The binder, a 63-residue helical minibinder, covers a surface of a bacterial flavodoxin family protein where a hydrophobic patch adjoins a stretch rich in arginine and lysine. All structures and outcomes here come from prediction rather than experiment.

Target: MKILIIYDSFFGNTEKIAQAVGNSLSSKENAETIRVSKVKPEQLIGLELIIVGSPTRAFRPTKAIMHFLNKIPLNGLKGVKVAAFDTRISTADVNSRFLNILVKLFGYAAKPIADKLEKKGGSLIIPPEGFFVKDSEGPLKDGEIERAVDWAKLIIKTL

Starting binder: LIEKILDAIADARRLQRRLLDSDDDDDDFDDLWDAADRAFARLARELEKFNGNSKKIAIFIMA

Modelled complex:
């Protein structure tokens, strides 16, 4: 099975999640983890599963992730299973009520990623997932790498 | 004061929805991206004026 895990990352947090997912999948499958800036169009040929991850910035994916998704031809993911994830800050302090309202209004990066993948013909096999960072530059909250490995195992079961 | 926050939210929602729905050429996308960024920057500034916690809001947006 040909699997591609595509990510963008500015501080390493999303990269760590993508690598954990990719390593978990590559034990049984032909999985490659690659930064979005390094993806070549021919790598999308013959895919069976694509997983796309981004940090959440301004309640959306990075520009590079959006460009990548928009350049996928209509029906270019027909017959391809898709999944999406993001990294997001945990809100736990002053102004959490305002931030809760903003999150309800604007959402996180993983949902738009999943929507775009479906628009390009992909079949979403698992709900979009978010992984928490302690702060804007990280680190990841304790247990999030293990949770990412568990999420990858769940993806394998739903194939 | 609150009116300016609500205006900034409405502007950010309109631009972000348009950006996320966009499939079109690179020129329109880049302009729309920059407009959405400016709208969220404005929202952050208006929230700072209201309660003074701009660092936490900027950190959340930047995650």
């Amino acid at each position: 099975m040909k699997i591609l895990i595509i990510y963008d990352s500015f501080f390493g947090n999303t990269e760590k999640i993508a690598q954990a997912v990719g390593n978990s999948l590559s034990s049984k499958e032909n999985a490659e983890t690659i930064r979005v800036s390094k993806v070549k169009p021919e790598q999308l040929i013959g895919l069976e599963l694509i997983i796309v991850g981004s940090p959440t910035r301004a309640f959306r994916p990075t520009k590079a992730i959006m460009h990548f998704l928009n350049k996928i031809p209509l029906n270019g993911l027909k017959g391809v299973k898709v999944a999406a994830f993001d990294t997001r800050i945990s809100t736990a302090d002053v102004n959490s009520r305002f931030l809760n309202i903003l999150v309800k209004l604007f959402g996180y990066a993983a949902k738009p990623i999943a929507d775009k993948l479906e628009k390009k013909g992909g079949s979403l096999i698992i709900p979009p997932e978010g992984f928490f960072v302690k702060d804007s530059e990280g680190p990841l909250k304790d247990g999030e790498i293990e949770r990412a490995v568990d999420w990858a195992k769940l993806i394998i079961k739903t194939l | 004061l609150i009116e300016k926050i609500l205006d900034a939210i409405a502007d950010a929602r309109r631009l972000q929805r348009r950006l996320l729905d966009s499939d079109d050429d690179d020129d329109d996308f880049d302009d729309l991206w920059d407009a959405a960024d400016r709208a969220f920057a404005r929202l952050a500034r208006e929230l700072e004026k209201f309660n003074g916690n701009s660092k936490k809001i900027a950190i959340f947006i930047m995650a």

Every change is in the binder, and the residues it touches are the target's. Each candidate is built on, and compared with, the current lead, initially the starting binder.

## Candidate 1

W33, in helix 2, lies against target R60 and K63, and F60, in helix 3, against a cluster including target F59, I89 and L99. What follows from W33->N/N53->G/I59->R/F60->I?

Result: Predicted affinity is about level, and the lead stays. N33 hydrogen-bonds to target R60 and I60 still reaches I89 and L99, so neither large ring seems essential.

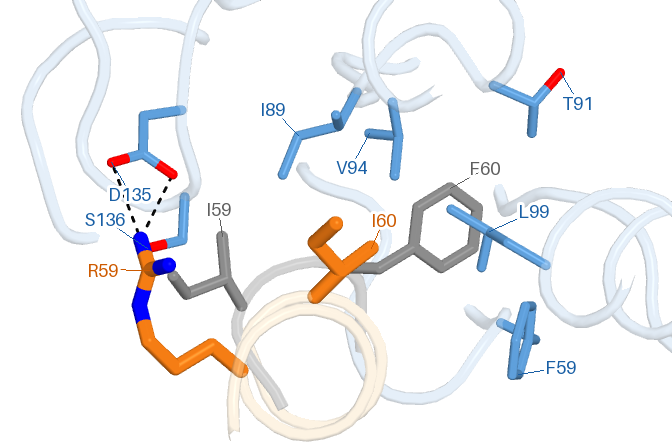
F60->I and I59->R near target F59, I89, L99 and D135, with old side chains gray, new ones orange and target residues blue. These views use one predicted model apiece and draw its polar contacts as dashes; the text counts only contacts that most of the models share.

## Candidate 2

I9 and L43 graze target F106, while N53 has no lasting partner. How does I9->R/L43->N/N53->L fare?

Result: It is far inferior by the score. R9 reaches target L105 and L53 reaches F98, but putting polar groups beside a hydrophobic patch probably costs more.

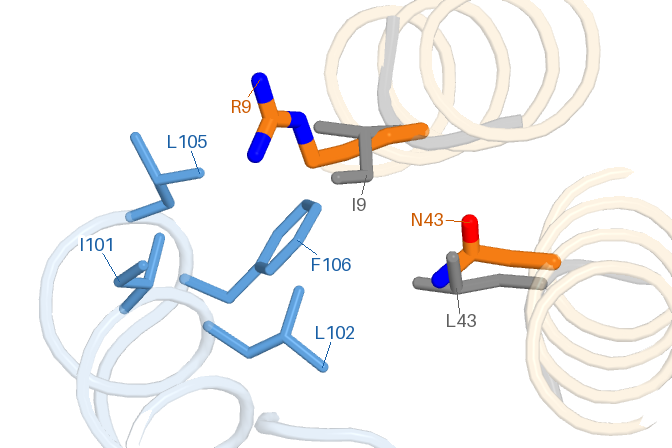
I9->R and L43->N beside target L102, L105 and F106.

## Candidate 3

A12 sits on target F106, D23 pairs with K116 and K120, and terminal A63 brushes R57. What does A12->R/D23->E/A63->L do?

Result: It is predicted to impair binding severely. R12 brings positive charge close to target R60, and binder Q16 loses its hydrogen bonds there. Repulsion and crowding are plausible causes.

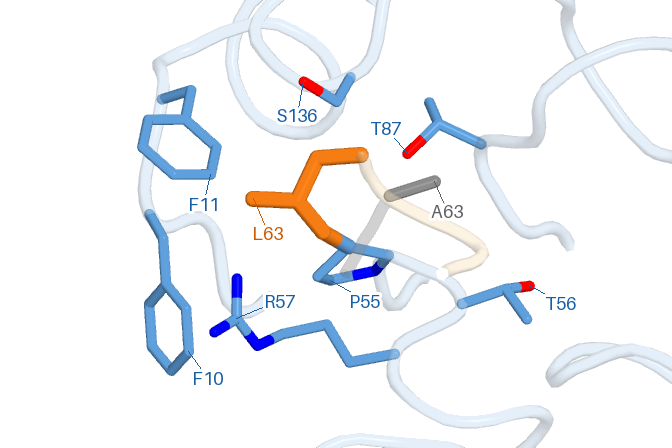
A63->L near target F11, T56, R57 and S136.

## Candidate 4

Q16 hydrogen-bonds to target A58 and R60, A36 skims R60, and L47 rests on F98. What comes of Q16->H/A36->T/L47->Y/E48->L?

Result: This better predicted binder becomes the current lead. H16 bonds to the backbone of target F59 and lies against R60 and F106, while Y47 keeps F98. A polar ring may suit this boundary between charged and hydrophobic surface, though no change is tested alone.

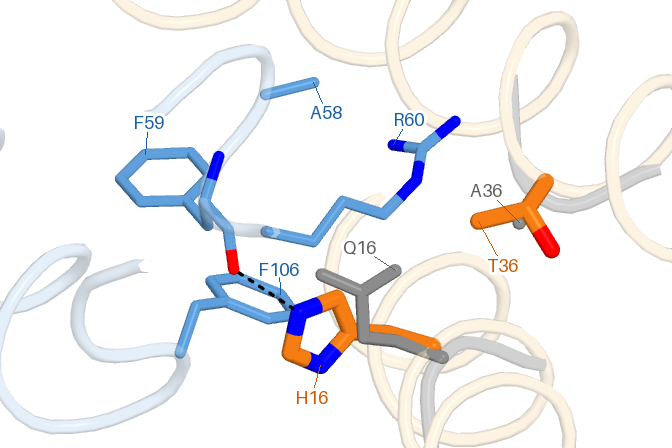
Q16->H and A36->T with target A58, F59, R60 and F106.

## Candidate 5

L19 leans on target R60, D23 pairs with K116 and K119, and F60 meets I89 and L99. Does L19->V/D23->E/D24->G/F60->V matter?

Result: The score hardly moves, so the lead is unchanged. V60 keeps the same partners and G24 preserves a backbone bond to target N70, suggesting that neither position needs bulk.

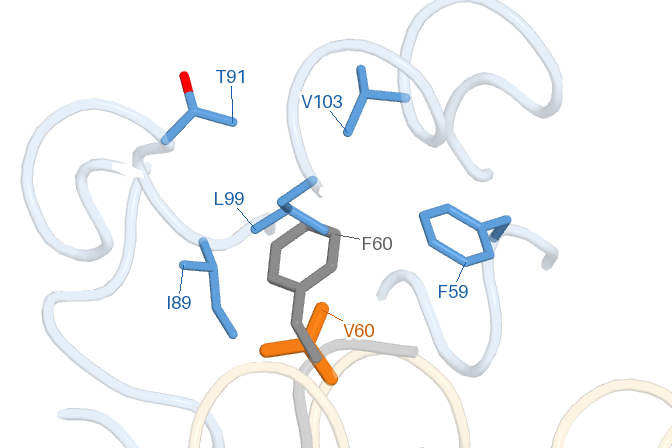
F60->V beside target F59, I89 and L99.

## Candidate 6

I9 touches target F98 and L102, F40 touches A58, F59 and F106, Y47 touches F98, and I61 touches L102. What about I9->L/F40->Y/Y47->F/I61->V?

Result: It underperforms badly in silico. L9 shifts to target L105 and F106, V61 to A58 and F59, and binder H16 leaves R60. Even conservative changes can apparently upset the fit together.

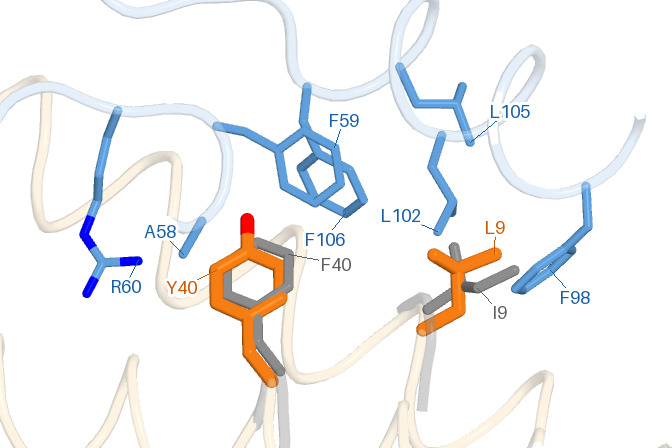
F40->Y and I9->L among target F59, F98, L102 and F106.

## Candidate 7

D23 pairs with target K116 and K119, F60 meets I89 and L99, and A63 lightly touches T56 to A58. Where does D23->E/F60->I/A63->G leave the design?

Result: It outperforms the lead in silico and replaces it. E23 loses the salt bridges, but G63 forms a backbone bond to target R57 and binder K56 pairs with target D135. Glycine's flexibility may help the tail settle, although its effect is not isolated.

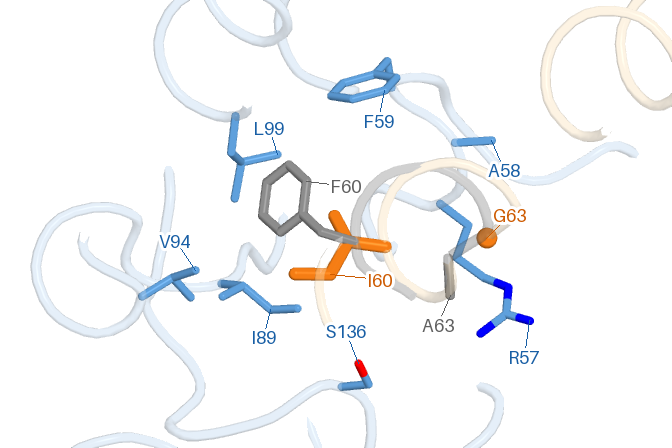
F60->I and A63->G near target R57, I89 and L99.

## Candidate 8

W33 covers target R60, T62 and K63, and I57 contacts V94, S96 and L99. What happens with W33->E/N53->G/I57->V?

Result: Predicted binding is essentially unchanged, and the lead holds. E33 forms a salt bridge with target R60, perhaps offsetting the lost ring and V57's looser fit.

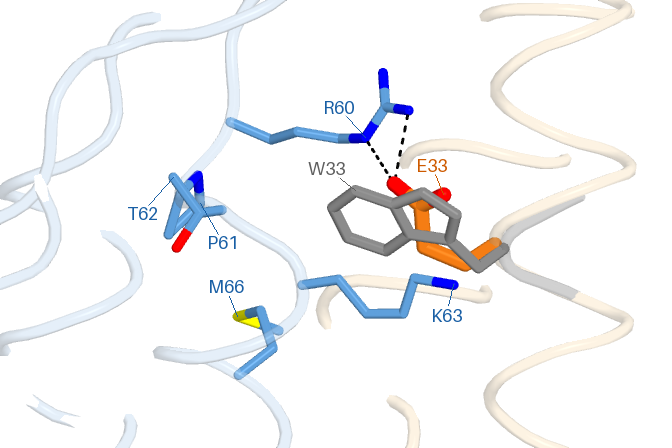
W33->E facing target R60, T62 and K63.

## Candidate 9

The backbone of S22 bonds to target N70 and K116, W33 covers R60, and I59 and M62 are peripheral. How does S22->D/W33->E/I59->R/M62->V compare?

Result: Predicted affinity is lower. D22 keeps the backbone bonds and E33 pairs with target R60, but binder K56 loses target D135. Beyond that, the contacts explain little.

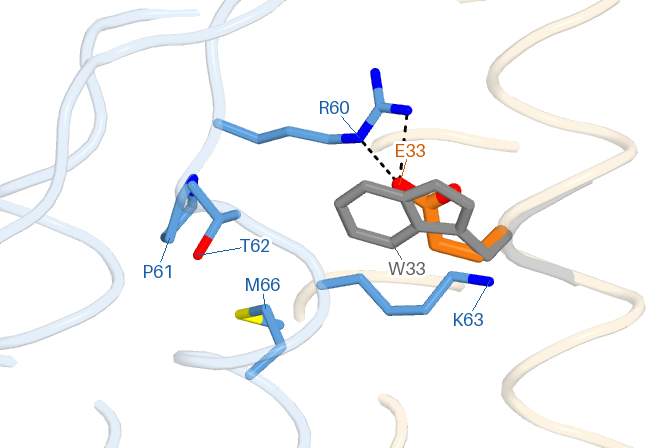
W33->E beside target R60 and K63.

## Candidate 10

R13 touches target F106, L20 touches P112, D30 binds K63 and H67, and W33 covers R60. What is the effect of R13->L/L20->W/D30->L/W33->E?

Result: This is a much poorer predicted binder. W20 adds contact with target P61 and M66, but L30 cannot form a salt bridge, and E33 turns toward H67. Disrupted charge pairing is a likely contributor.

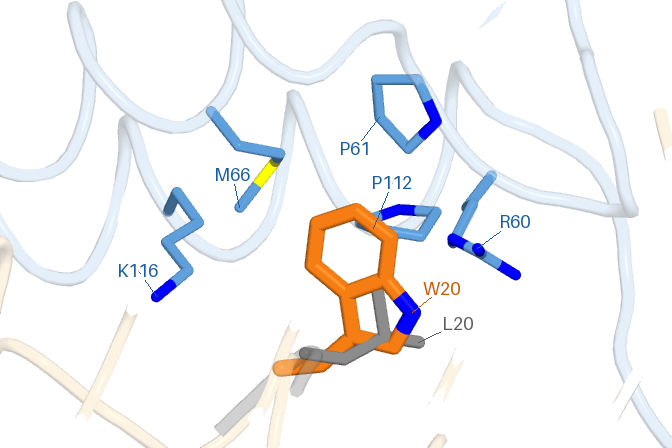
L20->W near target P61, M66 and P112.

## Candidate 11

I9 and I61 share target L102, while M62 brushes A58. What does I9->Y/I61->A/M62->Q bring?

Result: It is inferior by the score. Q62 gains backbone bonds to target T56 and I89, but Y9 and A61 both leave L102, and binder I5 leaves F98. The lost hydrophobic packing probably outweighs the new bonds.

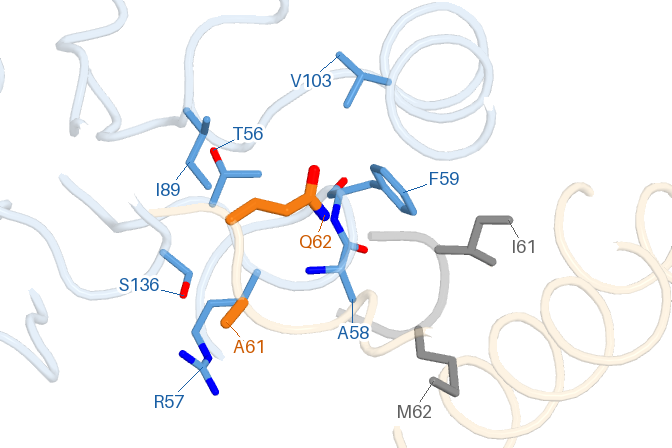
M62->Q and I61->A near target T56, F59 and I89, with the old binder laid onto the new pose.

## Candidate 12

E23 and D26, in the binder's loop, skim target K119 and H67 respectively, while W33 covers R60 and K63. What follows from E23->Q/D26->S/W33->V?

Result: It underperforms in silico. V33 retains only target K63, and binder H16 and L19 also leave R60. Unlike asparagine or glutamate, valine offers that arginine no polar partner, which may matter alongside the loss of negative charge.

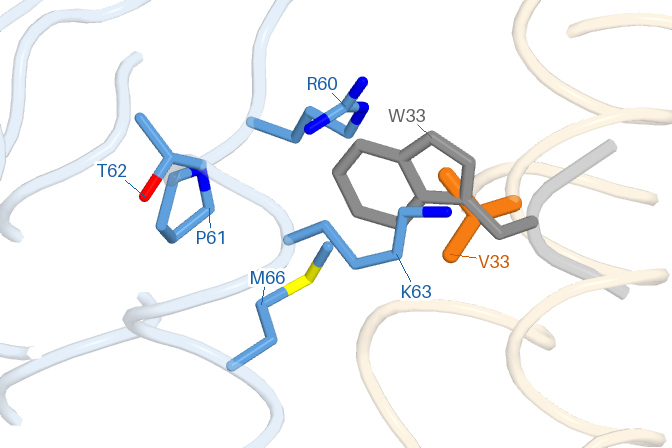
W33->V with target R60, T62 and K63.

## Candidate 13

L20 rests on target P112, F40 on F59 and F106, and I61 on L102. How does L20->M/F40->Y/I61->L perform?

Result: It is predicted to impair binding. M20 and Y40 both reach target R60, while binder H16 loses R60 and its bond to F59. The larger side chains may be displacing the histidine.

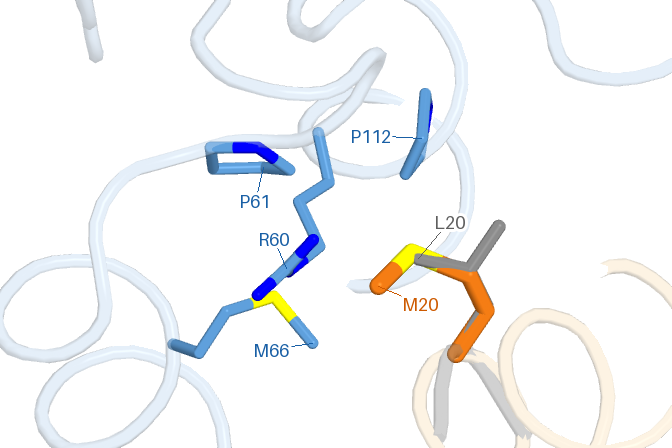
L20->M beside target R60, P61, M66 and P112.

## Candidate 14

E23 grazes target K119, D30 binds K63 and H67, and F40 sits on F59 and F106. What comes of E23->Y/D30->A/F40->L?

Result: Predicted affinity falls. L40 keeps both aromatic partners, but A30 has no lasting contact, again suggesting that the acid is useful.

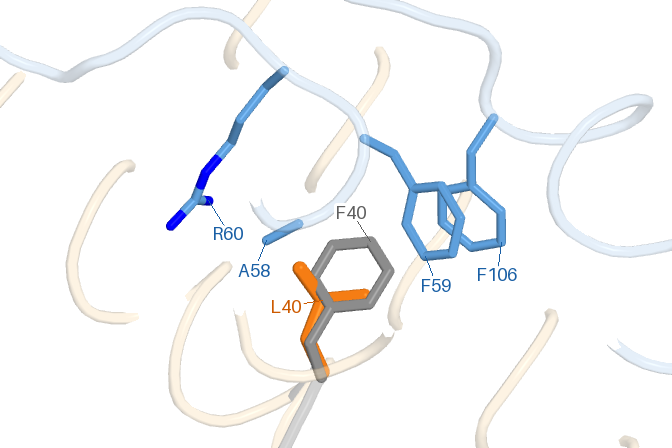
F40->L against target F59 and F106.

## Candidate 15

A12 meets target F106, while D30 and D37 pair with K63 and R60 respectively. What does A12->R/D30->N/D37->Q do?

Result: It is a far poorer predicted binder. N30 and Q37 keep hydrogen bonds but give up the salt bridges. R12 bonds to target A58 as binder H16 loses F59 and F106. Crowding and weaker charge attraction may both contribute.

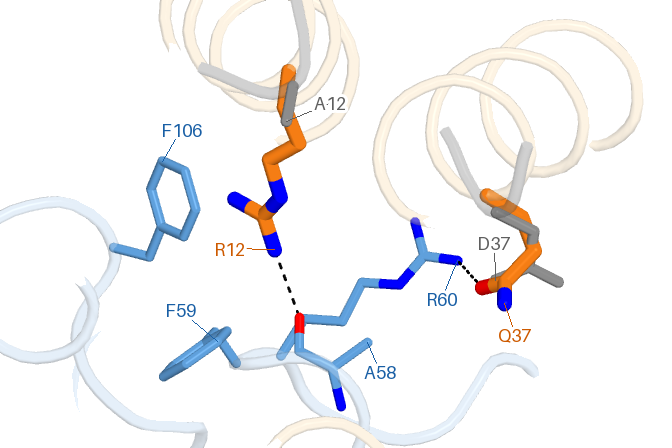
A12->R and D37->Q near target A58, R60 and F106.

## Candidate 16

I5 and Y47 contact target F98, while R13 and F40 contact F106. How does I5->K/R13->H/F40->T/Y47->L fare?

Result: It is inferior to the lead by the score. H13 bonds to the backbone of target L105, but K5 leaves F98 and T40 leaves F59 and F106. Uncovering these aromatic rings is the likely cost.

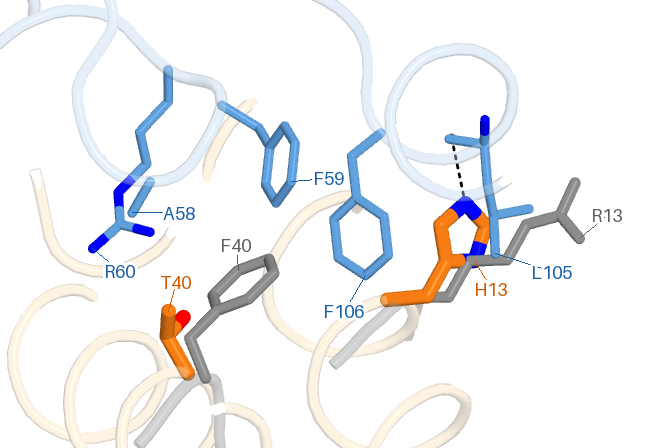
F40->T and R13->H near target F59, L105 and F106.

## What the target wants

The best design is candidate 7, which also carries the changes of candidate 4: LIEKILDAIADARRLHRRLLDSEDDDDDFDDLWDATDRAFARLAREYLKFNGNSKKIAIIIMG

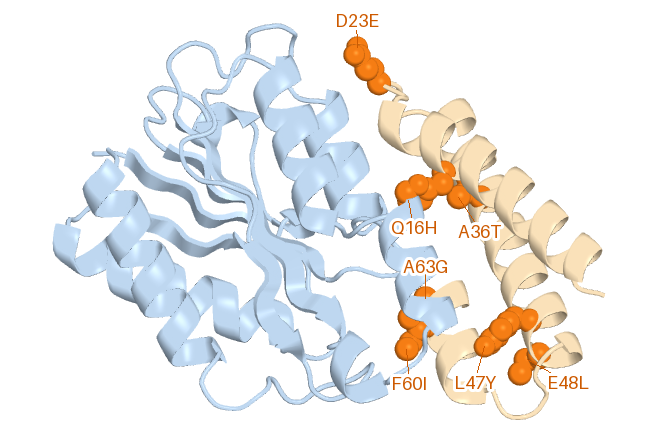
The final complex, with the target pale blue, the binder pale orange and side chains that differ from the start as orange spheres.

The predictions favor hydrophobic cover of target F59, F98, L102 and F106 by binder I5, I9, A12, F40, L43, Y47 and I61, with H16 at the edge beside target R60. They favor acids at binder positions 30 and 37, opposite target K63 and R60. Position 33 accepts tryptophan or a polar partner for that arginine, position 60 needs only a modest hydrophobic side chain, and the best design ends in glycine.

Since changes always come in groups, the cautions are inferences: avoid arginine at binder position 12, bulkier residues at 20, neutralizing D30, replacing F40, and polar side chains on the hydrophobic patch.